Stepwise changes to a minibinder against a swivel domain protein

The target is an aconitase A/isopropylmalate dehydratase small subunit swivel domain-containing protein from Pseudomonadota.

Target sequence: MHDTIHDVIRGPVYKLGDDVNTDTQCSGKYLPGKDEAYIASQAFEGVSPGFASRFQPGGIIAAGTHFGINSSREQAVHILHRLGVAAIIAPSFGRQFFRNAINNGLLLIEFDTAGLAEGDVVTIDLANSELAAGGLRQALRPLSPQIRAILREGGLIPFLRKHPDWSMTE

Starting binder: PSEEDRELVERIIKMLKKLKEKYKDDPEMSYEIQYLIDEITKQFFENGIALSSLDDVLILLLDLIMDIVRDQ

Predicted structure:
Amino acid sequence: MHDTIHDVIRGPVYKLGDDVNTDTQCSGKYLPGKDEAYIASQAFEGVSPGFASRFQPGGIIAAGTHFGINSSREQAVHILHRLGVAAIIAPSFGRQFFRNAINNGLLLIEFDTAGLAEGDVVTIDLANSELAAGGLRQALRPLSPQIRAILREGGLIPFLRKHPDWSMTE
Amino acid sequence: PSEEDRELVERIIKMLKKLKEKYKDDPEMSYEIQYLIDEITKQFFENGIALSSLDDVLILLLDLIMDIVRDQ
Repeated sequence: MHDTIHDVIRGPVYKLGDDVNTDTQCSGKYLPGKDEAYIASQAFEGVSPGFASRFQPGGIIAAGTHFGINSSREQAVHILHRLGVAAIIAPSFGRQFFRNAINNGLLLIEFDTAGLAEGDVVTIDLANSELAAGGLRQALRPLSPQIRAILREGGLIPFLRKHPDWSMTE
Repeated sequence: PSEEDRELVERIIKMLKKLKEKYKDDPEMSYEIQYLIDEITKQFFENGIALSSLDDVLILLLDLIMDIVRDQ
């Protein structure tokens, strides 16, 4: 279980590179019999050794292109929530990973991360579709109202429980 | 499956049937809606797969919801 998102998300950036596969780097695909606490402790070891031990809950992942490439495991999203990932920022995401993330209430932000460095504090303002870092505000592609509503409820199933007519109103 | 989940899935199917009637003159949308009804029925009711384990169905349902938002 994870907290639902708010209109403003603020946290330090933890950088990853291009083409990060979350099936291999953030799930139990090659860890048979291991529980999710152990899987989370090994998250991203193949691409950023020590990532899980450095990562502080409330942090924001800033990755390169194709985050979640060839990735279909919903468990990867559960592990990301267990680590306390508040949002992931990347220029692009794998199609299935993107949908798994939205369905499980994980905020993904499409944004060019080349100008963000490890430890930068970023503020994501969903209501105004802006990202702030280092005193600079930059425009974000607005999230659709439907995606925002699903994220606010913590995923597709909680959204459907609360909105039996699938409306965005409470 | 829990009773709460069963009630939710029944409501989802009811909404999908309502949407199928609304989109009866759109063959692509009507096919997508019927496919979802059939898959939910097969996986959840016939095969007893837990709602939280229907991730491929939930992906398609998300896509449908996004499609109906575009039409509004």

All structures and outcomes here are computed predictions, and no binding has been measured.

1. The starting binder serves as the reference, the best design so far, and receives I to Q at position 59, in helix 3. I59 rests against target R99. The change is predicted to be tolerated, with no real gain, so the reference stays. Q59 keeps that contact and adds a hydrogen bond to target N100, which may only repay the cost of taking a polar group out of water.

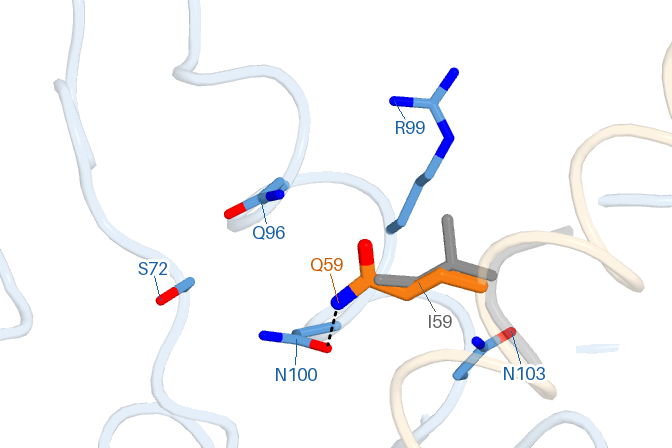
Binder I to Q at position 59, with the old side chain gray, the new one orange, and target residues including Q96, R99 and N100 blue. Here and below, any dashes link polar atoms that lie close in one sampled model; the text follows the consensus of the predictions, so the two can differ.

2. The binder takes L to Q at position 51, in a loop, and L to I at position 62, in helix 3. L51 touches target I157, while L62 lies against target R99, I102 and N103. The pair comes out far behind in the prediction and is dropped. The binder cannot be placed reliably, so its new contacts are unknown. Lost hydrophobic contact at 51 or altered branching at 62 could be responsible.

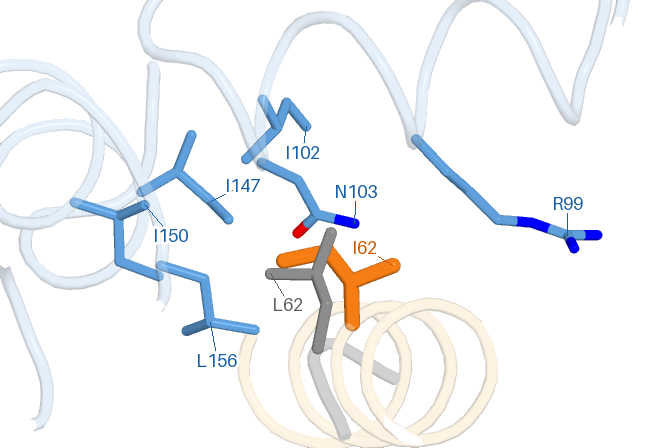
Binder L to I at position 62, with target R99, I102 and N103.

3. This trial makes E to Q at position 4, in binder helix 1, where E4 leans on target R161 and forms a salt bridge with it. The variant runs level with the reference in silico and is not kept. Q4 only grazes R161, suggesting that this bridge is dispensable, perhaps because binder D5 also pairs with that arginine.

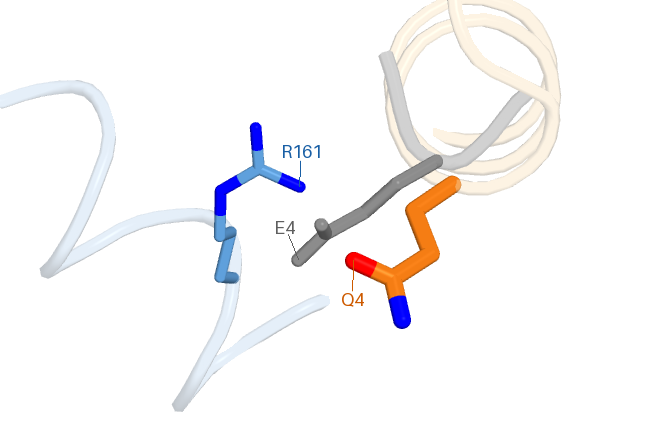
Binder E to Q at position 4, with target R161.

4. E to D at position 4 accompanies L to M at position 58, in binder helix 3. E4 pairs with target R161; L58 touches target L156 and I157 and hydrogen bonds through its backbone to target N103. Together the changes are predicted to be tolerated, leaving the reference as it is. The shorter D4 hardly reaches R161, while M58 preserves the leucine's contacts, probably because methionine offers similar hydrophobic bulk.

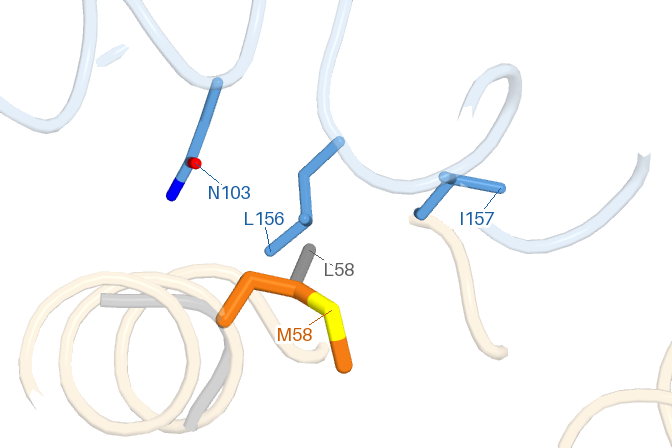
Binder L to M at position 58, with target N103, L156 and I157.

5. The binder changes are L to A at position 58 and L to A at position 62. Between them, these leucines cover target R99, I102, N103, L156 and I157. The result is a large predicted loss, and both leucines stay. No dependable arrangement of the complex emerges. Methyl groups are probably too small to cover this patch, though the trial cannot apportion the loss.

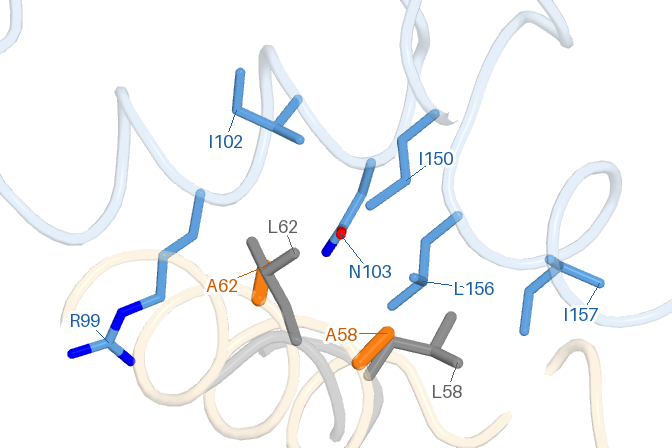
Binder L to A at positions 58 and 62, with target R99, I102, N103, L156 and I157.

6. Binder helix 3 receives I to L at position 59 and L to Y at position 62. Both old residues touch target R99, and L62 also meets target I102 and N103. This variant outperforms the reference in silico and replaces it. L59 reaches target Q96 as well as R99, and Y62 keeps its predecessor's partners. Elsewhere, binder L64 gains contact with target W166, while binder E4 leaves target R161 and binder L61 leaves target L156. The aromatic ring may cover its patch more fully, and leucine generally suits a helix better than isoleucine, but neither change can be credited alone.

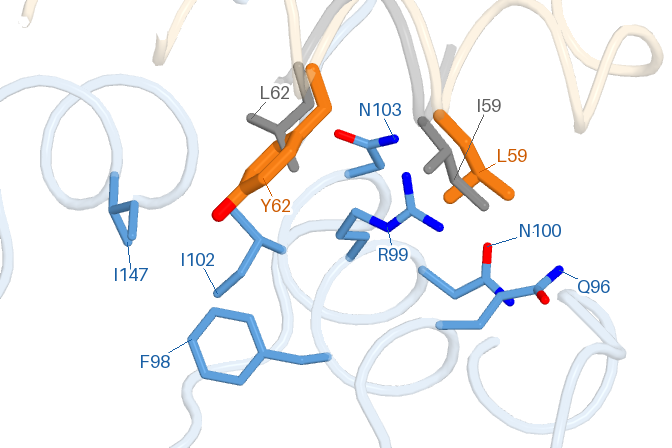
Binder I to L at position 59 and L to Y at position 62, with target Q96, R99, I102 and N103.

7. L to I at position 51 is paired with D to A at position 63, in binder helix 3. L51 contacts target I157, and D63 sits against target R99 in a salt bridge. The combination is predicted to be strongly damaging and is discarded. I51 still meets I157, but A63 scarcely reaches R99. Binder L59 and L64 lose target Q96 and W166 respectively, while binder Y62 gains target I150. The missing charge pair is a plausible cause, although the loop change may contribute.

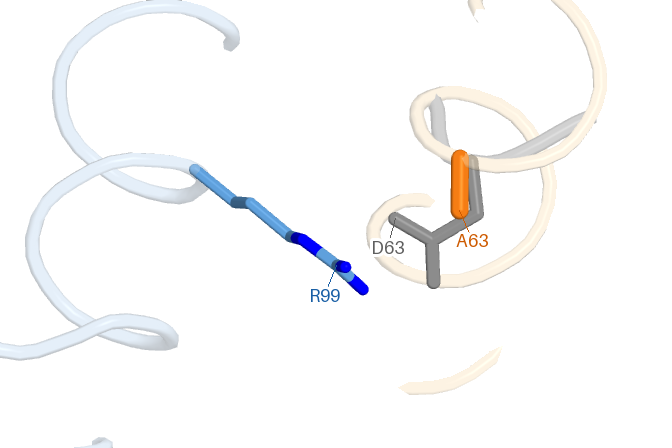
Binder D to A at position 63, with target R99.

8. The binder takes S to M at position 52, in the loop, and L to W at position 59. S52 only brushes target E74 and I157, whereas L59 lies on target Q96 and R99. The variant underperforms badly in silico, so the reference holds. There is no trustworthy placement from which to read contacts. Either larger side chain might crowd the interface, or losing serine might disturb the loop.

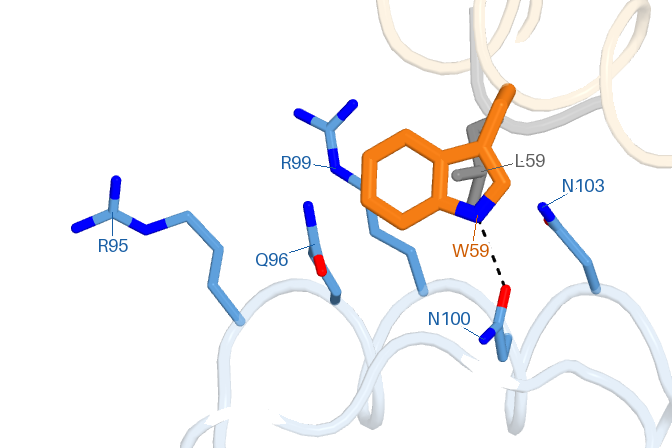
Binder L to W at position 59, with target R95, Q96, R99 and N100.

9. L to I at position 16, in binder helix 1, comes with L to S at position 51. L16 touches target W166, and L51 touches target I157. A large predicted loss follows, and neither change is kept. The binder's position on the target becomes uncertain. As in trial 2, a polar residue at 51 may be a poor partner for I157, but both trials include a second change.

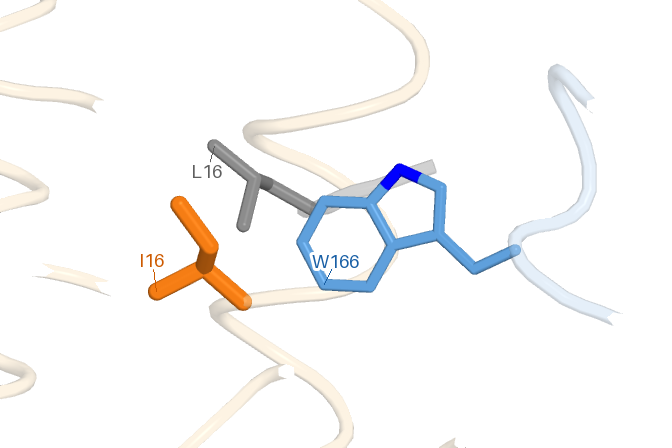
Binder L to I at position 16, with target W166.

10. This trial combines L to S at position 59 and Y to I at position 62. Binder L59 contacts target Q96 and R99, and binder Y62 contacts target R99, I102 and N103. The pair falls far behind in the prediction and is set aside. S59 hydrogen bonds to Q96, while I62 touches R99 and target L156 but no longer I102 or N103. Binder L61 regains L156, yet the backbone hydrogen bond from binder L58 to N103 disappears, and binder L64 and M66 lose target W166 and Q146 respectively. The smaller side chains may let helix 3 settle differently.

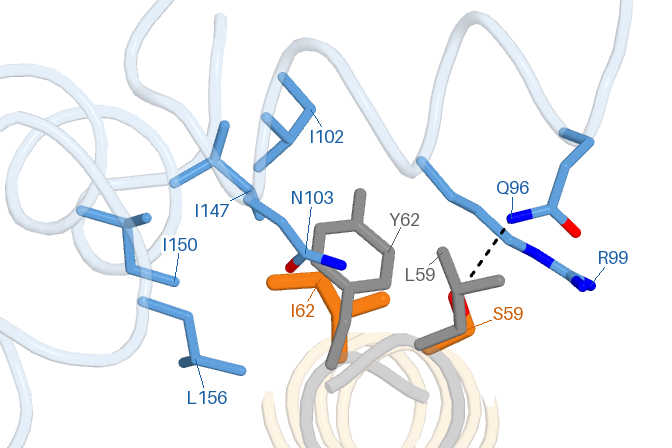
Binder L to S at position 59 and Y to I at position 62, with target Q96, R99, I102, N103 and L156.

11. The change is S to A at position 52, where the binder serine lightly touches target E74 and I157. It is predicted to be severely damaging, and serine stays. A52 makes the same faint contacts, and binder L64 loses target W166, which hardly explains so large an effect. The hydroxyl may help shape the loop before helix 3.

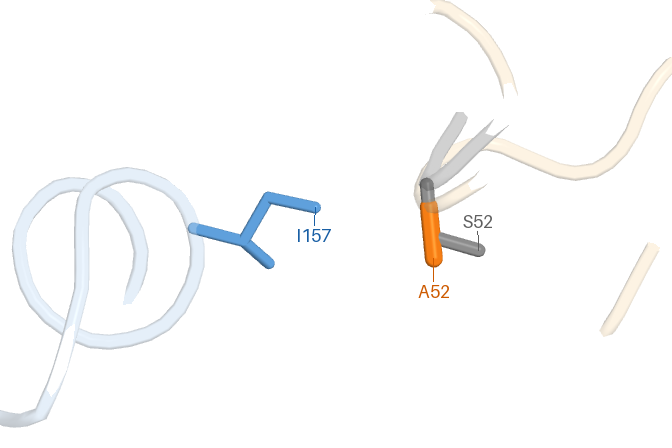
Binder S to A at position 52, with target I157.

12. Binder helix 3 receives L to N at position 61, where leucine rests on target W166. In silico the variant underperforms by a wide margin and is dropped. No reliable complex is obtained. Asparagine is polar and a weak helix former, so it probably suits neither the tryptophan ring nor the helix.

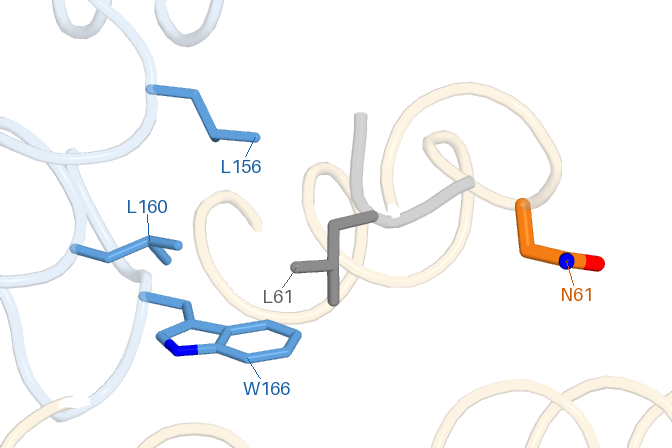
Binder L to N at position 61, overlaid on the reference pose, with target L156, L160 and W166.

13. The change is V to G at position 69, near the binder's C-terminus in helix 3. V69 lies against target Q146. The variant comes out ahead in the prediction and becomes the reference. G69 makes only glancing contact with Q146, and nothing new appears elsewhere, so the contacts do not explain the gain. Removing a branched side chain might ease the fit of the helix end.

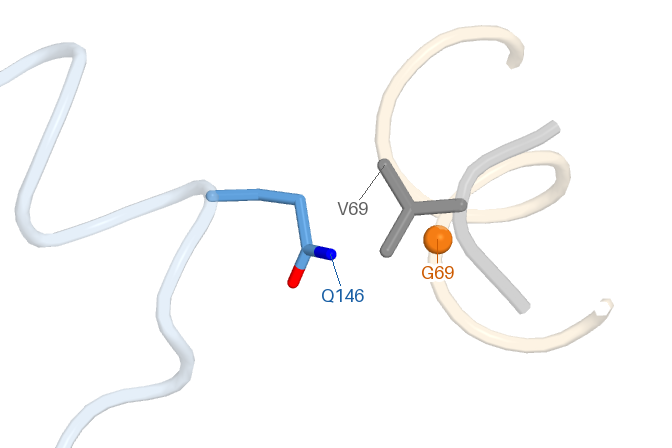
Binder V to G at position 69, with target Q146.

14. The binder takes M to Q at position 15, in helix 1, and D to Q at position 55, in helix 3. M15 touches target W166, and D55 sits near the like charge of target E74. The predicted effect is neutral, and the reference is unchanged. Q15 contacts target D165 and W166 and hydrogen bonds to the D165 backbone. Q55 hydrogen bonds to target N100 and the backbone of target S72. The cost of desolvating and ordering the glutamines may offset the new bonds and the relieved repulsion.

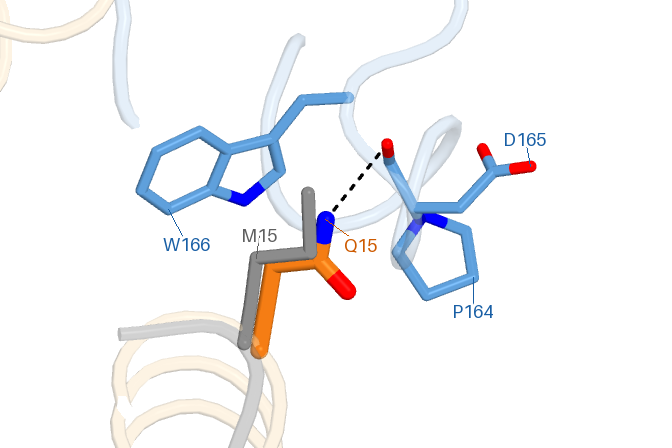
Binder M to Q at position 15, with target P164, D165 and W166.

15. L to I at position 8, in binder helix 1, joins I to F at position 65, in helix 3. L8 touches target L160 and R161, and I65 touches target Q146 and W166. The outcome is a large predicted loss, so neither is adopted. Both new residues keep the old partners, F65 adds target I150, F159 and M168, and binder Y62 also gains I150. The contacts alone do not account for the loss; the ring may crowd its site, or I8 may unsettle helix 1.

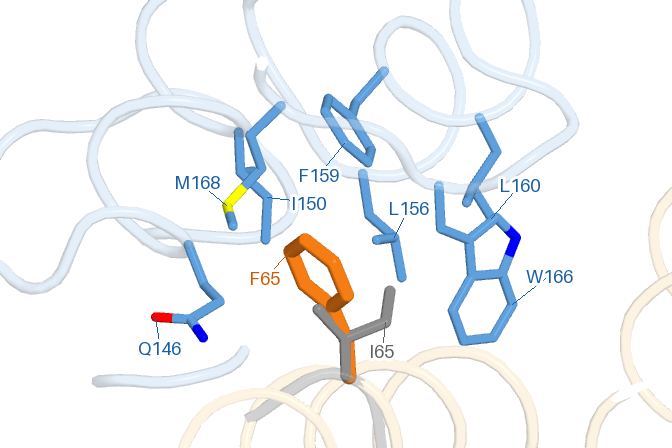
Binder I to F at position 65, with target Q146, I150, F159, W166 and M168.

The best design carries I to L at position 59, L to Y at position 62 and V to G at position 69. It comes out far ahead of the start in the prediction, with a confidently modelled interface.

Final binder: PSEEDRELVERIIKMLKKLKEKYKDDPEMSYEIQYLIDEITKQFFENGIALSSLDDVLLLLYDLIMDIGRDQ

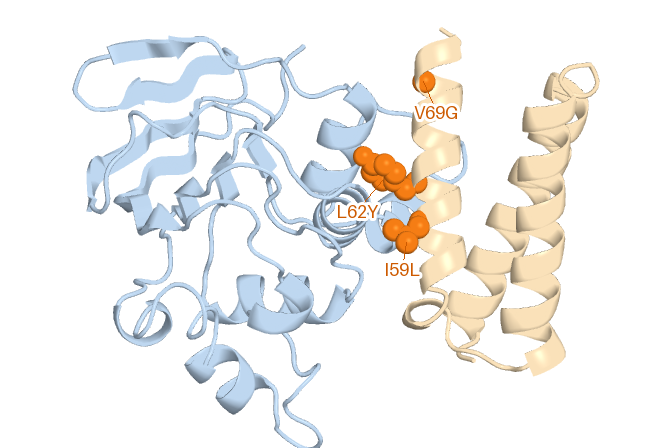
The final complex, with the target pale blue, the binder pale orange and the side chains that differ from the start as orange spheres.

The predictions favor a binder whose helix 3 presents a largely hydrophobic face to this target. Leucine or methionine at 58 covers target L156 and I157, and binder L59 and Y62 together span target Q96, R99, I102 and N103. Binder L61, L64, I65 and I68 gather around target W166, joined by M15 and L19 from helix 1, while binder L8 and I12 cover target L160. Acidic side chains complement the arginines: binder D63 pairs with target R95 and R99, and binder D5 with target R161. The predictions also favor keeping L51 and S52 in the binder loop, and glycine over valine at 69.

The clearest binder changes to avoid are alanine at 52 and asparagine at 61. Paired changes also caution, less directly, against polar residues at 51, alanine at 58, 62 or 63, isoleucine at 62, tryptophan or serine at 59, and phenylalanine at 65. Extra hydrogen bonds or a longer list of contacts do not by themselves bring a predicted gain.